User: How does a nanobody grip a surface where exposed leucine, proline and methionine sit beside glutamates and arginines? It has to cover the greasy groups without leaving nearby charges stranded. The target is a DUF2795 domain-containing protein from Halobacteria.

Target: MTVGPDAVHELIVESGWSYPVSSRRLERNMPLENITLDEDGNSMMLAEFLNEADVERFESREDLERKLQPVCEAESAARQTSIVGRLKRTFLG

Starting nanobody: QVQLQESGGGLVQAGGSLRLSCTTSGRTFSIEYISWFRQAPGEEREFVGAINLINGNTYYADSVKGRFTISRDNAKNTFYLQMNSLKTEDTAVYYCAAKARVYSGGSPIYITYWGQGTQVTVSS

Modelled complex:
Amino acid sequence: MTVGPDAVHELIVESGWSYPVSSRRLERNMPLENITLDEDGNSMMLAEFLNEADVERFESREDLERKLQPVCEAESAARQTSIVGRLKRTFLG
Amino acid sequence: QVQLQESGGGLVQAGGSLRLSCTTSGRTFSIEYISWFRQAPGEEREFVGAINLINGNTYYADSVKGRFTISRDNAKNTFYLQMNSLKTEDTAVYYCAAKARVYSGGSPIYITYWGQGTQVTVSS
């Protein structure tokens, strides 16, 4: 399971694109792609993930990881503490 | 299953306003996002904006920021796209889409449901 920044990087590679890559280009081409945030399977729509990160451009894979990792961690944590997230974990055991 | 129906499209002059509606039915409790897209003839479908139904936050493409607003009528499972300061470039078929989380074998999967679209034509 590829999560967060790594999942976005894989989309870039699969598209045949080279860095730098803009958030606008990602949003225009694949806004609905599901980005998995954690091992529990919580996810975000790519367009939302990019908007939360509020980043204009990724200069390299390392830059992408640096800029997206904090957002990925914050969004994962928010979903794991929500009542929906708690009920999911309890129900699925 | 989720069903979506757009309405409110039509002909409007540049500088004008129009409000689109997206009414949802079916397994609406599973919907995590309502999104709006648009597609002009001969072009790829373009993201316009979305509302996250868990936290209420809205997100917009740069081309519409400040002019378009997404909102929700909680009582009616209806979502709106308010379009102000319309430009001829906004001419397109507008679609709403619902992204739903469904559990299969203990793992979540995501399914996107699309409406049929409504035509918006902005004349100069």

Advisor: That takes a mix of nonpolar packing and well-placed hydrogen bonds. All structures and binding effects here are computed rather than measured. Numbering runs sequentially along each chain, not by an antibody scheme, and every mutation is in the binder.

User: N55, in CDR2, only grazes target E48. Is N55D favourable or unfavourable for binding?

Advisor: Strongly unfavourable, by prediction. No reliable pose emerges, plausibly because the new carboxylate repels that of E48. The starting design remains the running best.

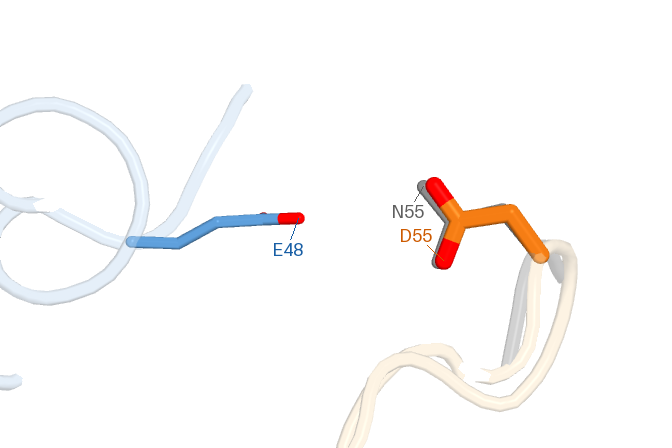
N55D near target E48, laid onto the earlier pose, with the old side chain gray, the new one orange and the target's residues blue. Only one of the repeated predictions is pictured each time, with dashes for its possible hydrogen bonds; a bond that most other predictions lack is treated as absent in the text.

User: Y33, in CDR1, lies against target M45 and E48 and hydrogen-bonds to E48 and R79. Where does Y33K stand relative to the running best?

Advisor: Far behind in predicted binding, with no convincing complex. Lysine could pair with E48, but it probably cannot replace the ring's broad contact, and R79 may repel it.

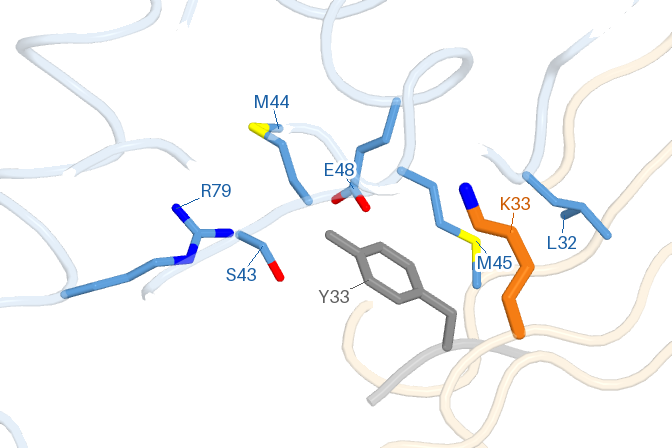
Y33K with target L32, M45, E48 and R79.

User: With Y33F, which keeps that ring and removes its hydroxyl, would the binder hold on more firmly?

Advisor: No, it is expected to hold far less firmly, and its placement becomes uncertain. This suggests that the hydroxyl's bonds to the target matter, and that a ring alone is insufficient.

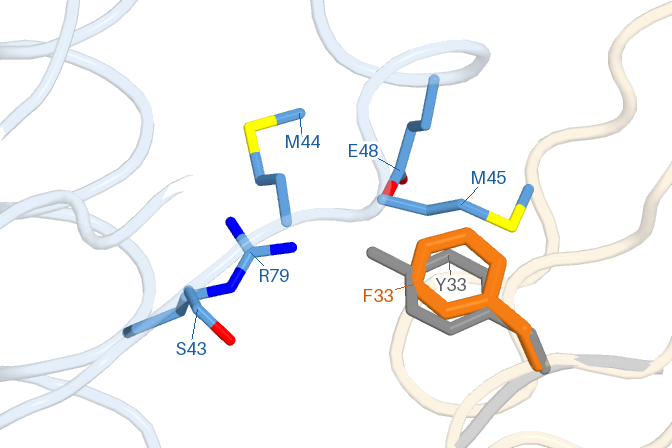
Y33F laid onto the earlier pose, beside target M45, E48 and R79.

User: Y59, in CDR2, rests against target E48, N51 and E52, hydrogen-bonding to both glutamates. Does Y59H bind more tightly than the running best?

Advisor: No, predicted binding is weaker. Histidine still touches N51 and bonds to E52, but loses E48. Binder Y33 also loses its bond to E48, while gaining contact with target M44. The shorter side chain apparently cannot span both glutamates.

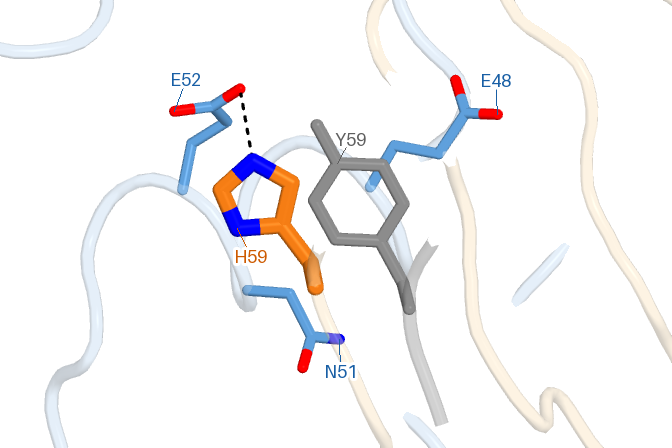
Y59H with target E48, N51 and E52.

User: Y33I puts a branched hydrocarbon where tyrosine meets target M45, E48 and R79. Is that favourable?

Advisor: It is predicted to be very unfavourable, and no dependable pose is found. Isoleucine might suit the methionine, but it offers nothing to the charged residues.

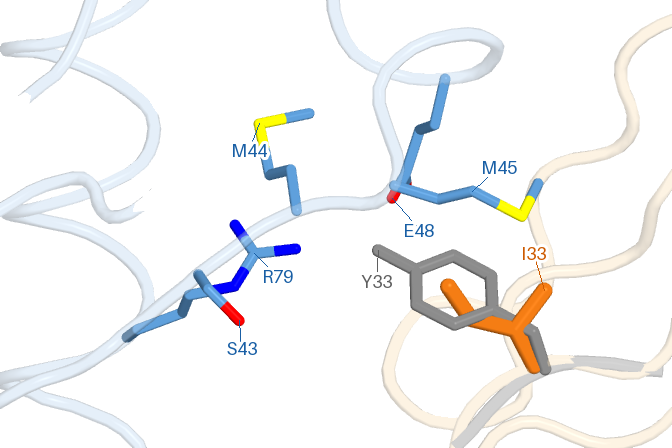
Y33I laid onto the earlier pose, near target M45, E48 and R79.

User: V102, in CDR3, has no consistent contact with the target. Where does V102I place?

Advisor: Ahead in modelled binding, so it becomes the running best. Isoleucine makes no lasting contact either, so the contacts do not explain the gain.

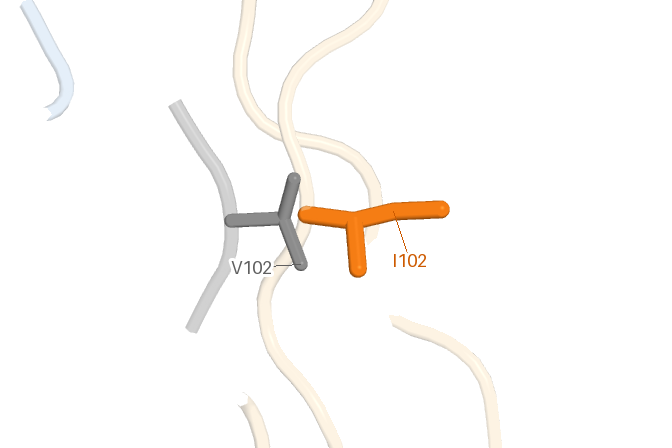
V102I, with no target residue close enough to be drawn.

User: Would Y59R, replacing the tyrosine that bonds to target E48 and E52, give a firmer hold?

Advisor: No, the computed hold is much weaker, with no well-defined pose. Opposite charge is evidently not enough. As with histidine, the likely problem is losing tyrosine's particular shape and reach.

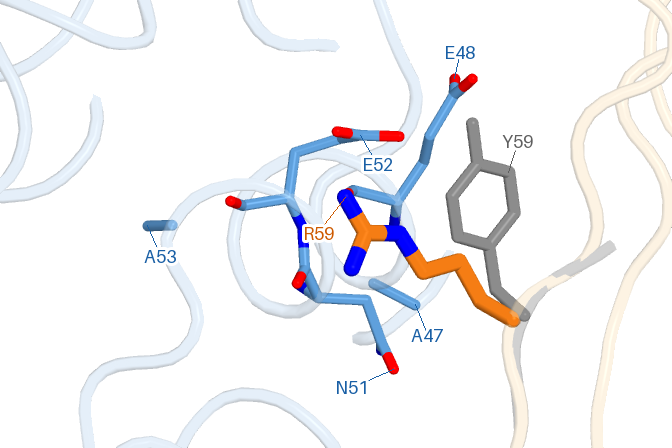
Y59R laid onto the earlier pose, by target E48, N51 and E52.

User: K99, in CDR3, hydrogen-bonds to the backbone of target L32 and leans on M45. Does K99L bind more tightly?

Advisor: No, predicted binding is far weaker. The binder docks differently, with L99 against target T90 and F91. Leucine's side chain cannot donate a hydrogen bond, which may remove an anchor for the original pose.

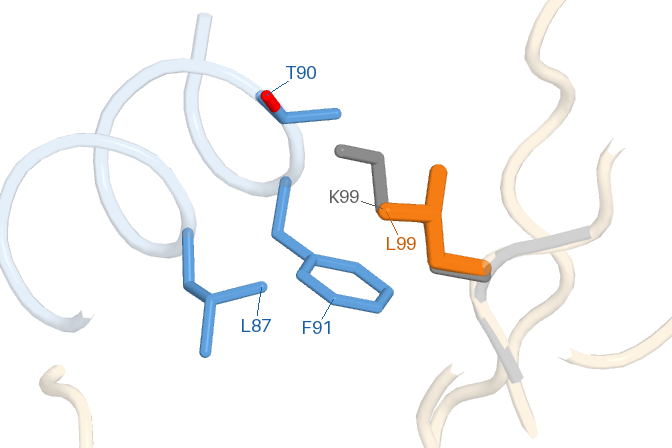
K99L with target L87, T90 and F91, the old binder laid onto the new pose.

User: In the running best, Y33 touches target M45 and E48, bonding to E48 and the M45 backbone, while K99 meets target L32 and M45. Is Y33I/K99Y favourable or unfavourable?

Advisor: Heavily unfavourable in the prediction, with no trustworthy pose. Y33I was already damaging alone, so the effect of K99Y cannot be separated out.

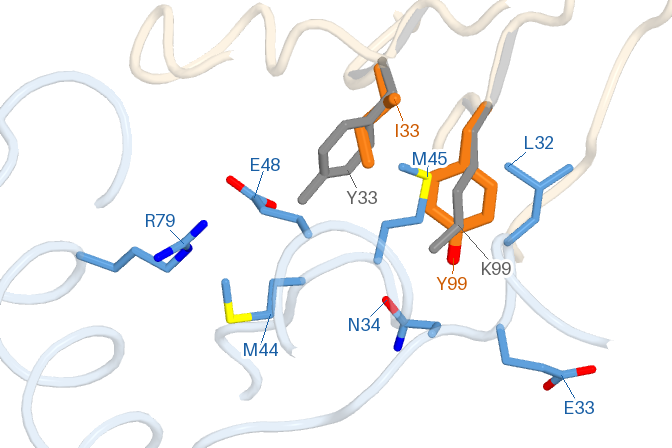
Y33I/K99Y laid onto the earlier pose, with target L32, N34, M45 and E48.

User: I102V/Y110W restores valine at a position without steady contact and changes a CDR3 tyrosine that touches target N34 and bonds to S43. Where does this variant stand?

Advisor: Ahead in predicted binding, and it is carried forward. W110 stays against N34 but lacks the S43 bond. The variant differs from the start only by Y110W and beats a design that beat the start, so tryptophan earns the credit. Its larger ring may cover N34 better.

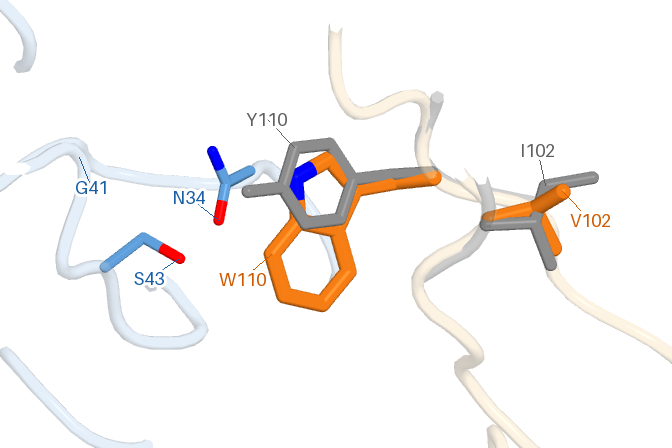
I102V/Y110W with target N34, G41 and S43.

User: S35, in CDR1, just brushes target L32 and M45. Would S35N make the binder hold more firmly?

Advisor: No, less firmly, as modelled. N35 settles against M45, and binder R101 gains a hydrogen bond to the backbone of target G41. Added contacts need not help: placing a larger polar group beside nonpolar residues may cost more than it returns.

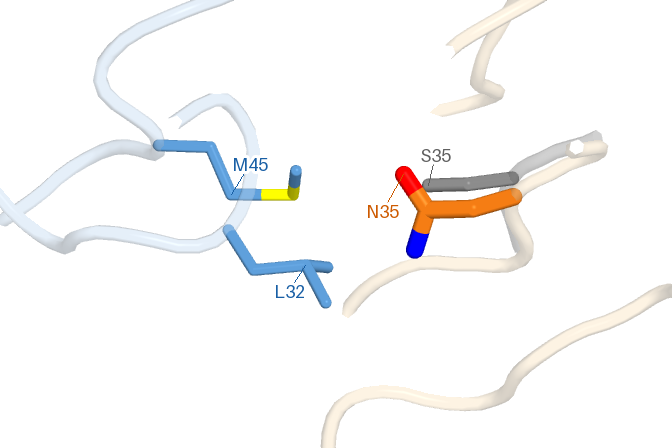
S35N beside target L32 and M45.

User: Y33R swaps the tyrosine bonded to target E48 and the M45 backbone for arginine. Is binding tighter?

Advisor: No, it is predicted to be much weaker, without a settled pose. Like the other replacements here, arginine presumably cannot reproduce a ring that both packs and positions a hydroxyl.

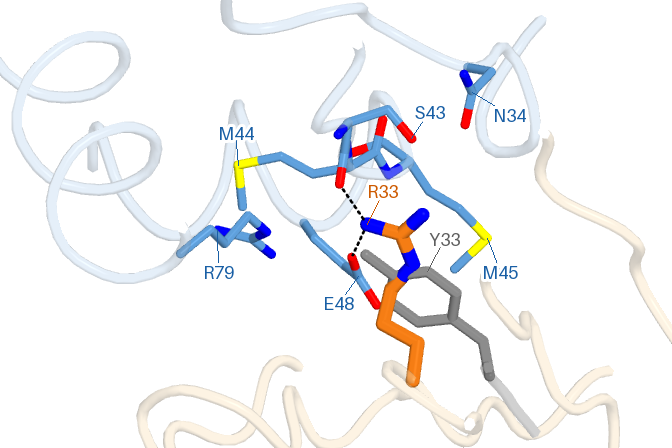
Y33R with target N34, M45, E48 and R79.

User: T112, in CDR3, sits against target L32. Is T112P favourable for binding?

Advisor: It is computed to be highly unfavourable, and the binder finds no clear position. Proline restricts the backbone and removes its amide hydrogen, which could distort this end of CDR3.

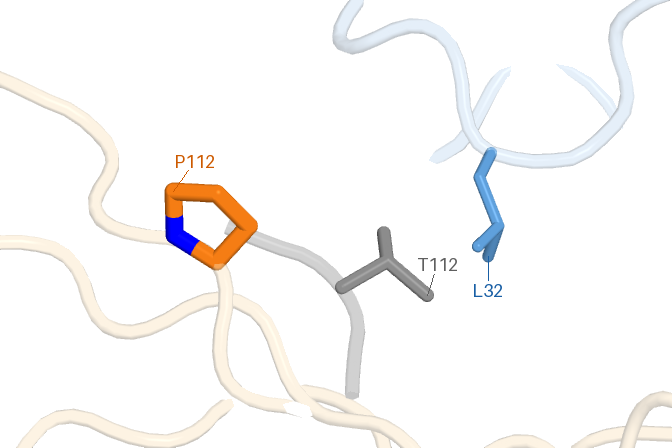
T112P beside target L32.

User: N55E places a longer, acidic side chain where asparagine skims target E48. How does it compare with the running best?

Advisor: It falls far behind in predicted binding and yields no credible pose. Aspartate and glutamate fare alike despite their different lengths, which strengthens the case for charge repulsion.

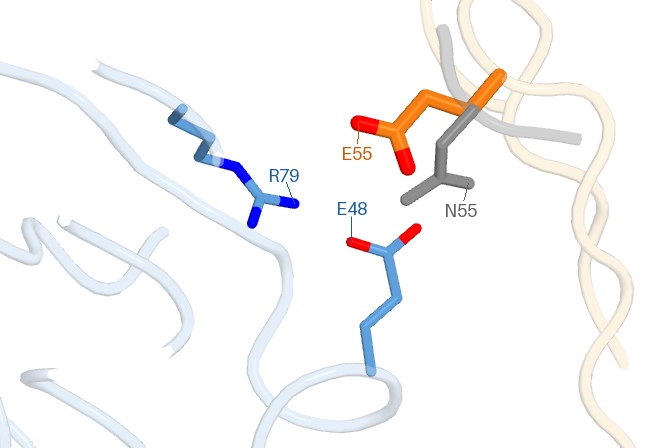
N55E with target E48 and R79.

User: Would T112D, putting aspartate in place of the threonine against target L32, give a firmer hold?

Advisor: Yes, the predicted hold is firmer, and T112D joins Y110W in the running best. D112 makes only glancing contact with L32, while binder K99 gains contact with target N34. Aspartate may help position that lysine, though this is an inference.

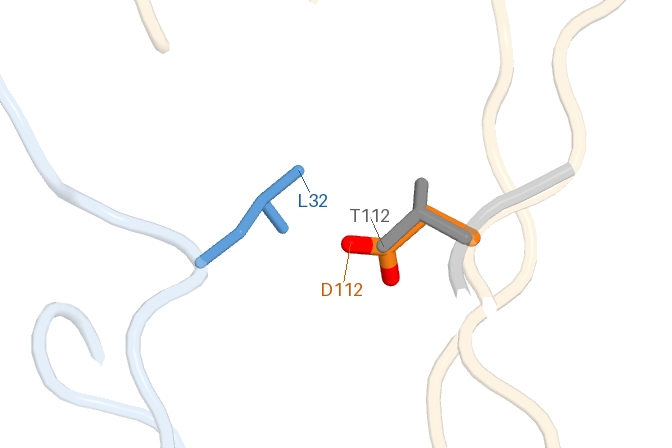
T112D beside target L32.

User: F29, in CDR1, makes no persistent contact with the target. Does F29S bind more tightly?

Advisor: No, predicted binding is essentially unchanged, and the mutation is not kept. Serine lightly brushes target L92, so this position seems to contribute little to the interface.

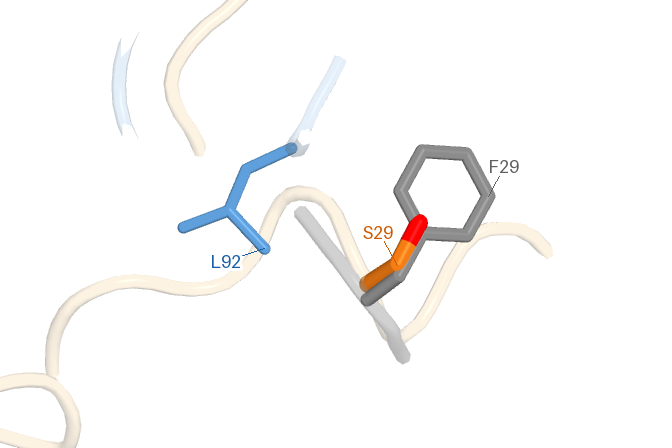
F29S near target L92.

User: N52, in CDR2, hydrogen-bonds to target E48. Is N52F favourable or unfavourable?

Advisor: Unfavourable, as computed. The pose changes, and F52 lies against target L32 and M45. Phenylalanine cannot replace the bond to glutamate and probably prefers that nonpolar patch.

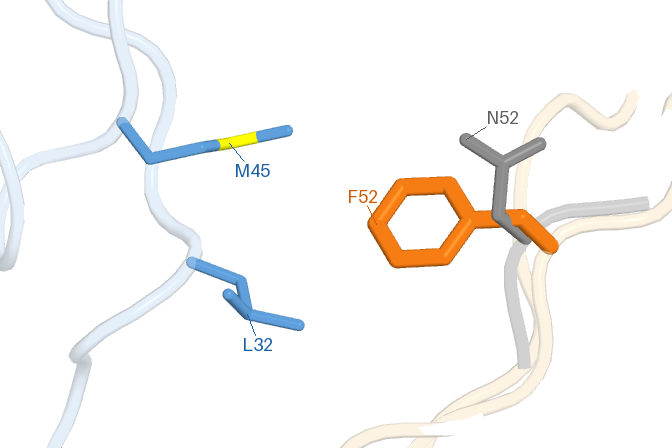
N52F with target L32 and M45, the old binder laid onto the new pose.

User: Binder E32, in CDR1, has no regular partner on the target. Where does E32V stand?

Advisor: Far behind in predicted binding, with no secure pose. Direct contacts do not explain this. The glutamate might support the loop's shape or attract target K88 from a distance.

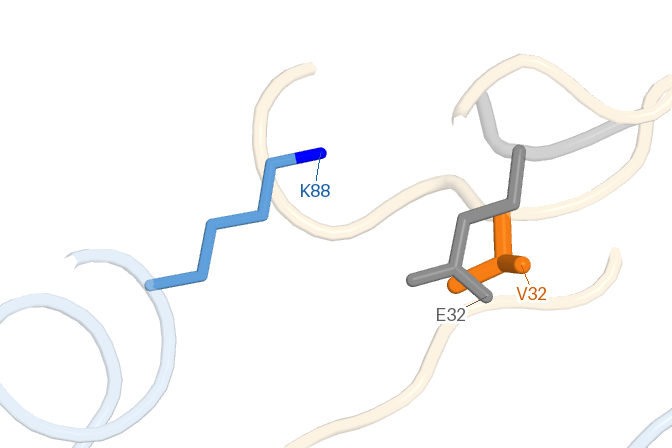
E32V near target K88.

User: Which design is best overall, and what does this target want from a binder?

Advisor: The best is Y110W/T112D, predicted to bind far better than the start, with a confidently modelled interface.

Final nanobody: QVQLQESGGGLVQAGGSLRLSCTTSGRTFSIEYISWFRQAPGEEREFVGAINLINGNTYYADSVKGRFTISRDNAKNTFYLQMNSLKTEDTAVYYCAAKARVYSGGSPIWIDYWGQGTQVTVSS

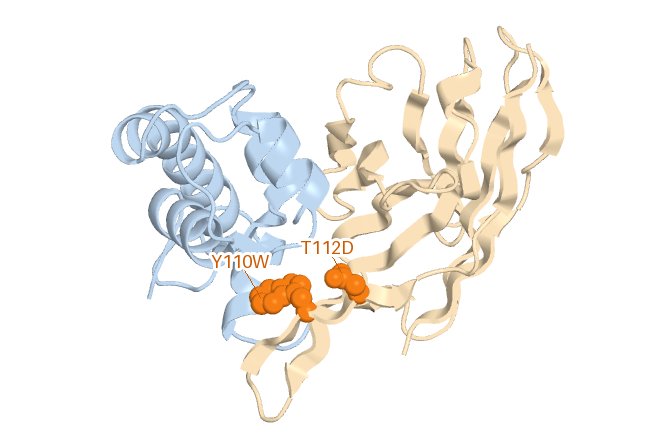
The whole final complex, with the target pale blue, the binder pale orange and the side chains changed by Y110W/T112D as orange spheres.

The predictions favour neutral hydrogen-bond donors around target E48: binder Y33, which also covers target M45; N52; and Y59, which also reaches target E52. They favour lysine at 99, bonding to the target's L32 backbone and lying along L32, N34 and M45. Framework aromatics F37, F47 and W114 cover the target's P31 and L32 patch, although no variant tests them.

The retained gains lie in CDR3, with tryptophan at 110 against target N34 and aspartate at 112, whose benefit may be indirect. The predictions also favour keeping binder E32 and a small serine at 35. They disfavour acids at 55, proline at 112, and hydrophobic replacements for the donors at 33, 52 and 99. Even beside the target's glutamates, they prefer the tyrosines at 33 and 59 to a positive charge.